# Side-chain replacements in a minibinder against Phage-Associated Protein from Phytoplasma australiense

Target sequence: MQTHKIDILDVATYLINHQNKNDYTPLKLQKLVFFVYAKNLIDTNQSMFNNDFESWHYGPVSPKLYTNLPKDQKPLNYQQKIKENYDQNIFSQQEKEIMDYVIEKYGPKTATELVNITHRPNSPWERSYISQYFALNNIPDKLIQNYYSQRNRKV

Starting binder sequence: SEERERTQREFEAAIRNARSPEEMYRIMAEMYAAHGRMLEEIRARYERTGDEEEYKRLADAAAQMFFELEYLARRWLKRNQ

The predicted pose of the binder on its target:
Amino acid sequence: MQTHKIDILDVATYLINHQNKNDYTPLKLQKLVFFVYAKNLIDTNQSMFNNDFESWHYGPVSPKLYTNLPKDQKPLNYQQKIKENYDQNIFSQQEKEIMDYVIEKYGPKTATELVNITHRPNSPWERSYISQYFALNNIPDKLIQNYYSQRNRKV
Amino acid sequence: SEERERTQREFEAAIRNARSPEEMYRIMAEMYAAHGRMLEEIRARYERTGDEEEYKRLADAAAQMFFELEYLARRWLKRNQ
């Protein structure tokens, strides 16, 4: 069993605090943390935090992250303390570079545009999505690695 | 927006009060249909106005509403299986 010093709430907090346009809604944030997870997995061949992503109708979602976010539909900001005792110094330089890369590349996109990216043919989402009636499906690391390791499918 | 918020509250109540998996699946089918109609209306509005920023804003709001309803329905099913 692998233990992680970082959890998804640490990553979500970093993303919220470094967003450029105050437009990181709960749905958008779910996609961004998924791209951080995927980028780290490809770049380092290791998981950054525990993978609890599921394939939902609108793309990958972490139920852990969802239950720890405010319930309103407004963009999140630094005043919303998702994680008690958050400390930016928990991240290595490489981890910060991965998160900053995701902010720069994907942060300018709308939530709907990000969902469309996760829905591309043969994506980790598509291969794990098995029911039109909200069936529960985890998105395993192997599907993420297989899809994003190909040259024309980089994160 | 008032219609979207009313629709959200009605589905939230239906999910909260569901008494069986069969009823939940019927509620979920209704959610998909309502969401599809909302997206069609948003697209039709864009075709008339050409307003890309409004389209993106409305599409994001609709997706966020559906995202919240999907969480509630999936949580209900996990508890009742």

All structures and changes in binding described here are computed predictions, and none has been measured.

## 1. L39Q and E70K

Binder L39, in helix 2, grazes target Y58. Binder E70, in helix 3, lies against target W56 and H57 and hydrogen-bonds to the H57 backbone. When L39Q and E70K enter the binder, predicted affinity falls sharply. The template, meaning the best design so far, remains the starting sequence.

The mutant cannot be placed reliably on the target. Lysine cannot accept a hydrogen bond as glutamate does, which may explain the loss, although L39Q could contribute.

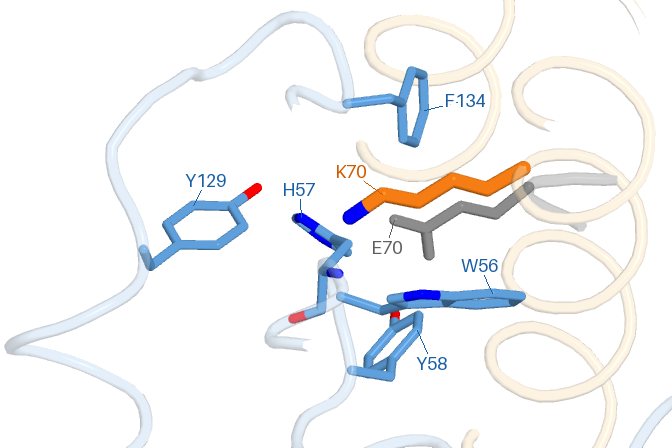
E70K overlaid on the template's pose, with the old side chain gray, the new one orange and target residues, including W56, H57 and Y58, blue. Throughout, dashed lines are the polar contacts of just the one model drawn; the text follows the consensus of the predictions, so the two can differ.

## 2. D60E and E70L

In helix 3, binder D60 hydrogen-bonds to the side chain and backbone of target T112, while binder E70 meets target W56 and H57. Versus the template, the D60E/E70L mutant is predicted to bind far worse, and it is dropped.

Again, no dependable binding arrangement emerges. Removal of E70 is common to both mutants so far and is the likelier cause, but the effect of D60E is not separated.

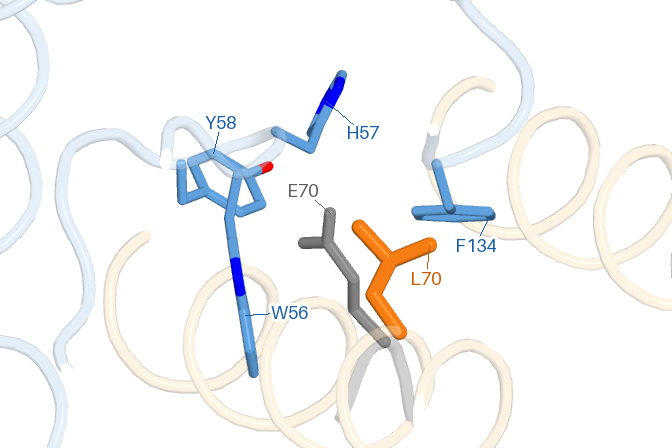
E70L overlaid on the template's pose, beside target W56, H57, Y58 and F134.

## 3. A63V

Binder A63, in helix 3, rests its methyl group against target Y58. With A63V in place, the modelled binder appears to outbind the template by a wide margin and becomes the new template.

V63 keeps target Y58 and also reaches target Q73. Elsewhere, binder R75 gains a salt bridge to target E54. The gain belongs to this single replacement, probably because the larger nonpolar side chain fills space that alanine leaves open.

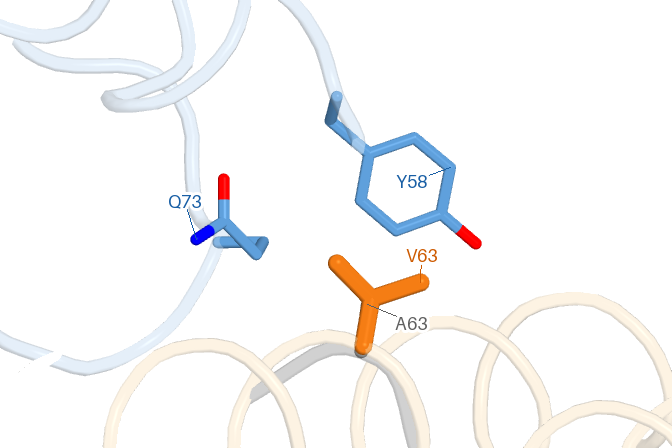
A63V near target Y58 and Q73, with the previous binder overlaid on the new pose.

## 4. E70V

E70V alone replaces the binder glutamate that contacts target W56 and bonds to the backbone of target H57. Judged against the template, the mutant's predicted hold on the target is much looser, so E70 stays.

The complex is too uncertain to assign contacts. Since the lysine and leucine mutants behave similarly, the site probably needs the carboxylate's hydrogen bond, which none of these side chains can reproduce.

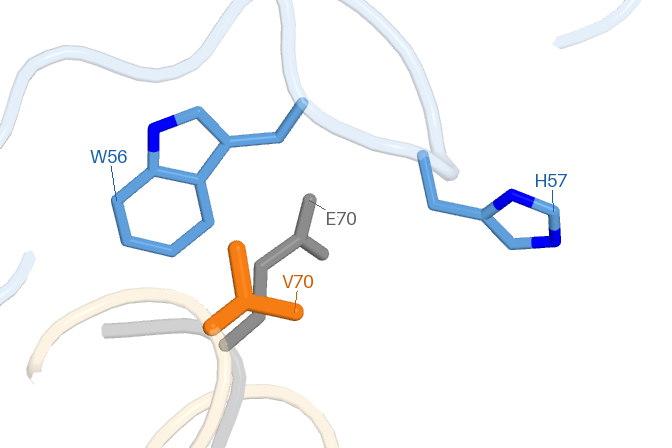
E70V beside target W56 and H57.

## 5. Y25E and Y32F

In helix 2, binder Y25 leans on target Y133 and F134, and binder Y32 only brushes target H57 and Y129. Assessed with Y25E and Y32F, the binder is predicted to outperform the template, and both replacements are kept.

E25 retains contact with target F134, and F32 lightly touches target Y129 and F134. In helix 3, binder L77 now meets target F134, and binder K78 bonds to the backbone of target A135. The benefit may be indirect, as the replaced residues' own contacts do not explain it.

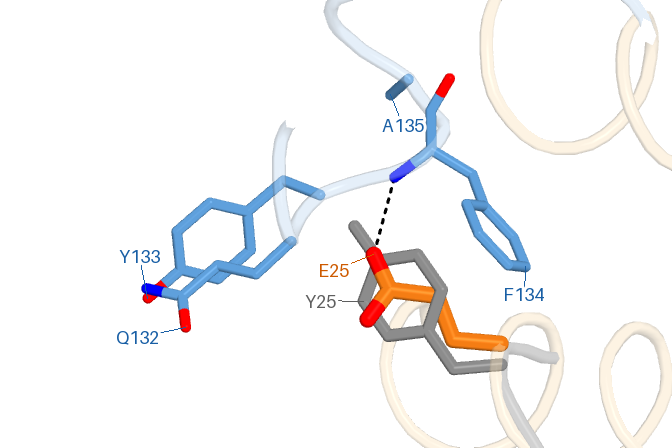
Y25E beside target Q132, Y133, F134 and A135.

## 6. Q64E and K78R

In helix 3, binder Q64 contacts target K71 and D72. Binder K78 forms a salt bridge with target E54 and hydrogen-bonds to target N138 and the A135 backbone. When Q64E and K78R are introduced, computed affinity falls steeply, and neither is kept.

E64 bonds to the backbone of target Q73 but sits near the negative charge of target D72. R78 preserves only the salt bridge. Repulsion in this pose and the lost hydrogen bonds may both contribute.

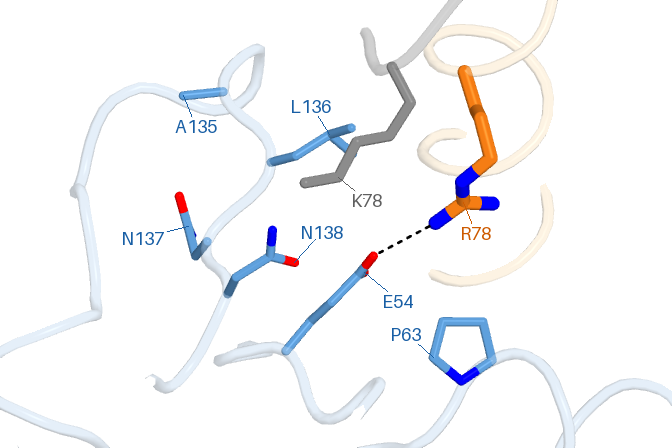
K78R in the double mutant, near target E54, A135, L136 and N138.

## 7. K78R

K78R is now made alone, replacing the binder lysine that links target E54, A135 and N138. Versus the template, this mutant is expected to bind worse, and lysine is retained.

R78 again pairs with target E54 without the hydrogen bonds, suggesting that its broad guanidinium group fits this loop less well despite having the same charge. The milder loss implies that Q64E adds to the penalty in mutant 6.

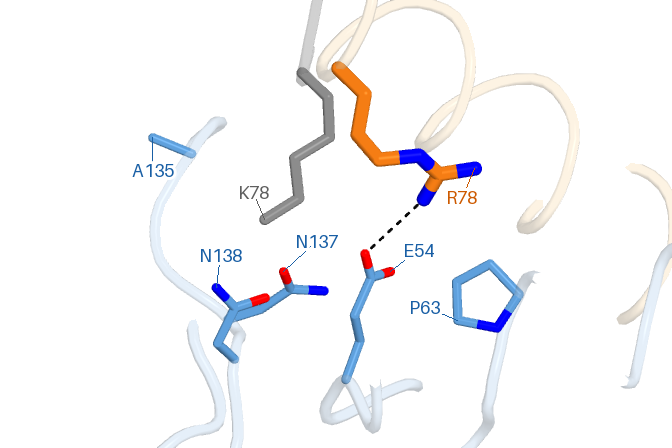
K78R alone, near target E54, A135 and N138.

## 8. H35Y, D60H and R74L

Binder H35, in helix 2, touches and hydrogen-bonds to target Y58. In helix 3, binder D60 contacts target Q73, and binder R74 lies along target W56 while bonding to the F134 backbone. With H35Y, D60H and R74L in place, the modelled binder appears to underperform the template severely and is discarded.

Y35 preserves the histidine's interactions, whereas H60 has no lasting partner. L74 still touches target W56 but cannot make the hydrogen bond. That bond is a plausible source of the loss, though binder V63 and F67 also part from target Y58 and W56, respectively.

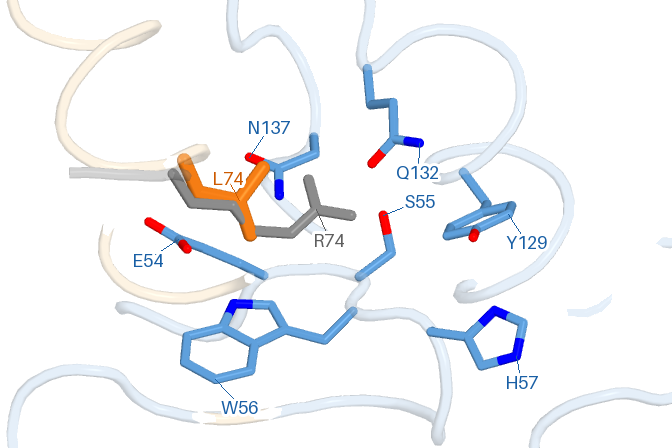
R74L among target residues including S55, W56 and H57.

## 9. L58Q, R75E and N80H

In helix 3, binder R75 pairs with target E54 and touches target P63, while binder L58 and N80 make no consistent target contact. Judged against the template, the L58Q/R75E/N80H mutant has a looser predicted hold and is set aside.

None of the new side chains engages the target steadily. Reversing the charge at position 75 removes the salt bridge, the most direct explanation, although the other replacements could affect the helix itself.

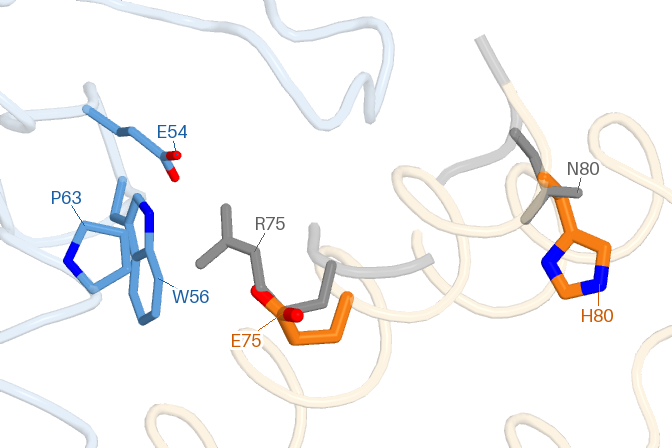
R75E and N80H with target E54, W56 and P63.

## 10. A29R, Q64E and E68D

Binder A29, in helix 2, has no regular partner. In helix 3, binder Q64 contacts target K71 and D72, and binder E68 skims target Y66 and K71. Assessed with A29R, Q64E and E68D, the binder is predicted to outperform the template, and all three are carried forward.

The binder settles into a different pose. R29 touches target F134 and bonds to the S131 backbone. E64 hydrogen-bonds to target T25 and the L27 backbone, while D68 bonds to target Y66 and forms a salt bridge with target K74. E64 now lies beside that lysine, whereas in mutant 6 it faces target D72, which may explain why its charge is accommodated here. No single replacement can be credited.

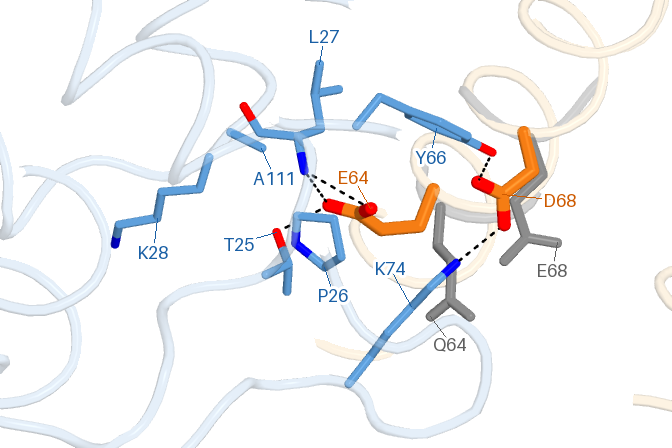
Q64E and E68D near target T25, L27, Y66 and K74, with the previous binder overlaid on the new pose.

## 11. M28V and Y71E

Binder M28, in helix 2, touches target F134, and binder Y71, in helix 3, spans target W56, Y66 and T67. When M28V and Y71E are introduced, predicted affinity falls, and the template stands.

V28 still reaches target F134, but E71 loses target T67. Exchanging a ring for a charge beside the target's aromatic W56 and Y66 is probably unfavorable, though contacts lost by binder E25 and R29 leave room for an effect of M28V.

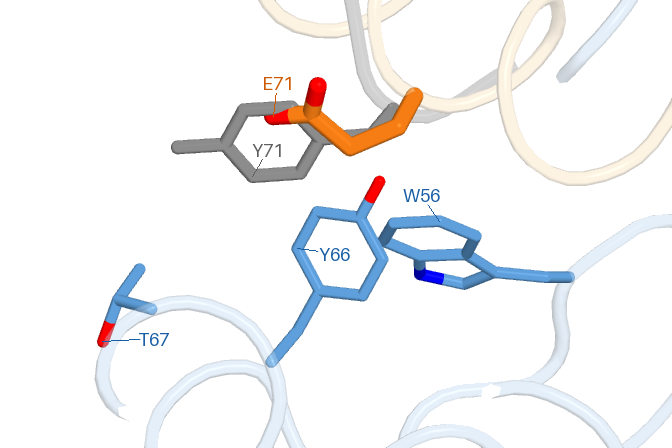
Y71E beside target W56, Y66 and T67.

## 12. E64R, Y71F and R74G

Binder E64 engages target T25, L27 and K74; binder Y71 covers target W56, Y66 and T67; and binder R74 links target W56 and F134. Versus the template, the E64R/Y71F/R74G mutant is computed to bind worse and is not adopted.

The binder repositions, with R64 against target K71. F71 keeps the tyrosine's contacts, but G74 merely grazes target L136. Loss of the arginine at position 74 is a likely contributor, and glycine may also destabilize the helix.

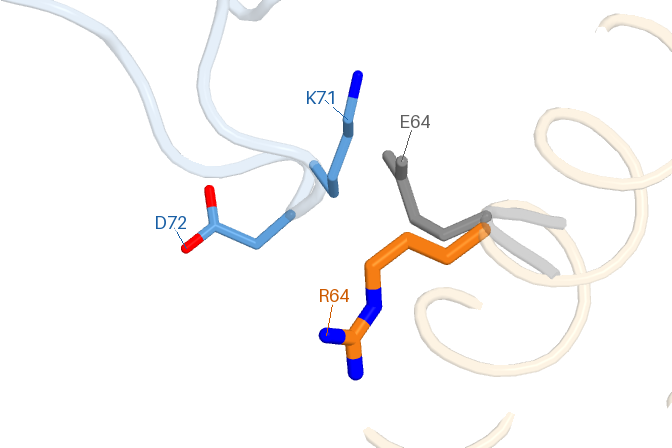
E64R near target K71 and D72, with the previous binder overlaid on the new pose.

## 13. F32W and K56L

Binder F32 sits against target H57, Y58 and F134, and binder K56, in helix 3, touches target T110. With F32W and K56L in place, the modelled binder appears to roughly match the template, which is retained.

W32 keeps target H57 and Y58, while L56 makes no persistent contact. Target F134 loses binder residues 28, 29 and 32 but gains binder P21. Either both replacements are tolerated or their effects offset each other.

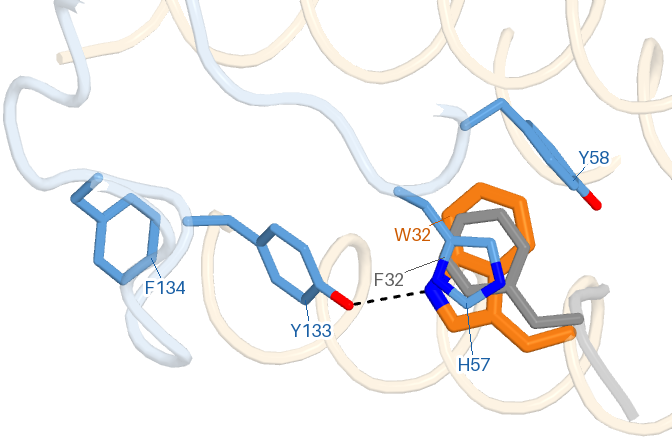
F32W beside target H57, Y58, Y133 and F134.

## 14. F32D, E40A and R74Y

Binder F32 contacts target H57, Y58 and F134; binder E40, in helix 2, has no steady partner; and binder R74 meets target W56 and the F134 backbone. Judged against the template, the F32D/E40A/R74Y mutant's predicted hold is far looser, and it is rejected.

D32 trades ring packing for a hydrogen bond to target H57. Y74 touches target W56 and L136 and bonds to the H57 backbone instead of that of F134. These new bonds probably fail to offset the lost ring and arginine.

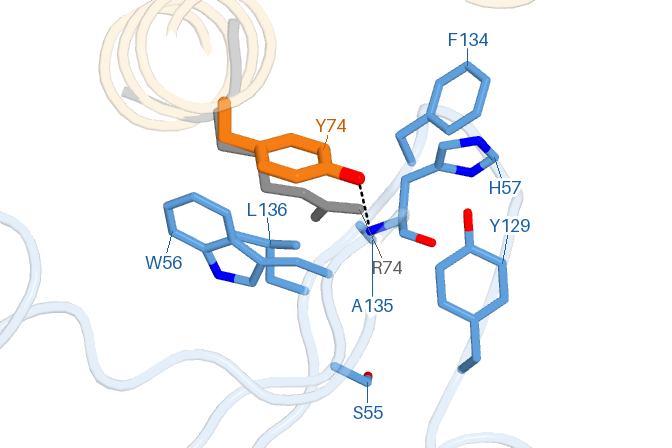
R74Y among target residues including W56, H57, F134 and L136.

## 15. E64Q

E64Q restores the starting residue where binder E64 bonds to target T25 and L27 and touches target K74. Assessed with this replacement, the binder is predicted to perform about like the template, so E64 remains.

The pose changes, and Q64 contacts target K71 and D72 and bonds to target Q73 and the D72 backbone. Binder R75 regains its salt bridge to target E54, while binder E25 and R29 lose their bonds to the target backbone. The two arrangements seem comparable, suggesting that the gain in mutant 10 does not require E64.

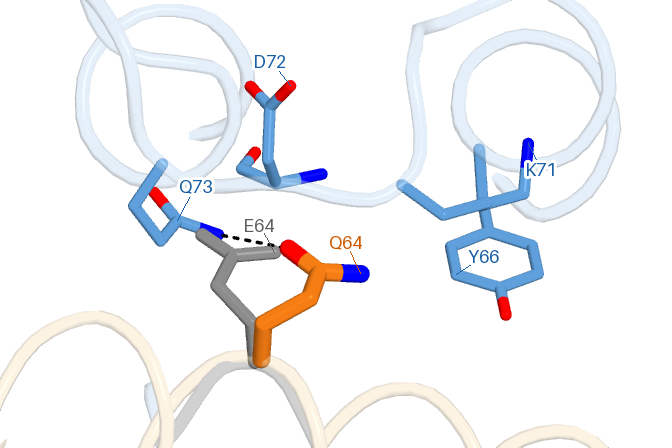
E64Q near target K71, D72 and Q73, with the previous binder overlaid on the new pose.

## 16. E64T, F67V and Y71L

Binder F67, in helix 3, nestles among target P26, L27, Q30, W56, V61 and Y66. It is flanked by binder E64, on target T25, L27 and K74, and binder Y71, on target W56, Y66 and T67. When E64T, F67V and Y71L are introduced, predicted affinity falls greatly, and the template is unchanged.

In the altered pose, T64 makes only glancing contact, and V67 and L71 reach just target W56 and Y66. Valine probably underfills the phenylalanine's pocket, although its effect is not isolated.

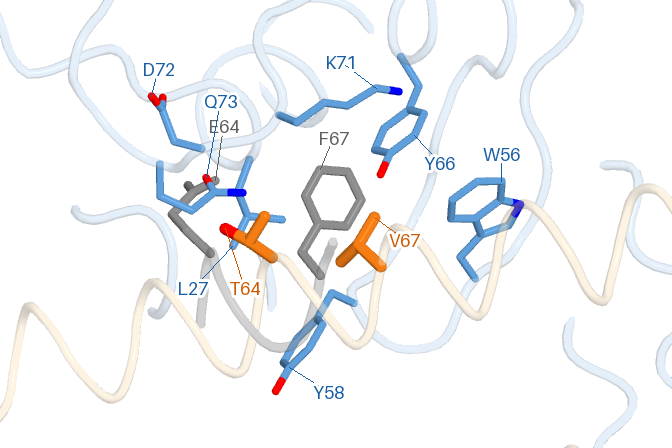
F67V and E64T with target residues including L27, W56, Y66 and D72.

## Final design and the target's preferences

The best design is mutant 10, which carries Y25E, A29R, Y32F, A63V, Q64E and E68D. It is predicted to bind far better than the starting design, with a confidently modelled interface.

Final binder sequence: SEERERTQREFEAAIRNARSPEEMERIMREMFAAHGRMLEEIRARYERTGDEEEYKRLADAAVEMFFDLEYLARRWLKRNQ

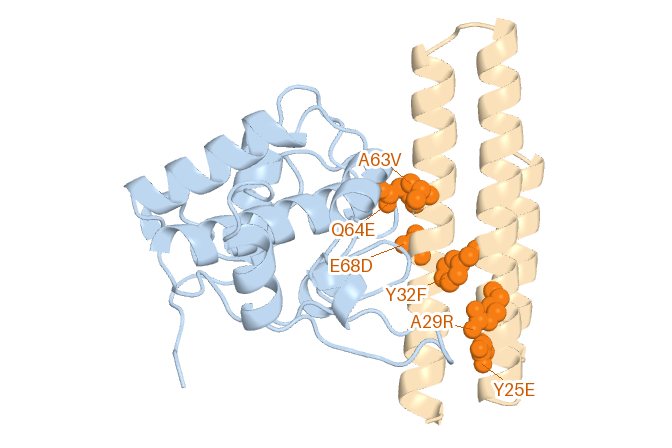
The final complex, with the target pale blue, the binder pale orange and side chains that differ from the start shown as orange spheres.

The predictions favor a binder whose helix 3 covers the target's aromatic W56, Y58 and Y66 with nonpolar side chains and hydrogen-bonds to the neighboring loops. Single replacements give the clearest evidence: valine over alanine at binder position 63, glutamate at 70 for the backbone of target H57, and lysine over arginine at 78, near target E54. Combined replacements suggest keeping phenylalanine at 67, an aromatic ring at 71 and arginine at 74.

On binder helix 2, the predictions favor an aromatic residue at 32, facing target H57 and Y58. Binder E25 and R29 reach the target loop around F134, and binder D68 pairs with target K74, but their individual contributions are unresolved. Position 64 accepts glutamate or glutamine in the final design.

The predictions disfavor removing binder E70, shrinking or charging the binder's aromatic contact residues, and placing an acidic side chain beside target D72 or E54.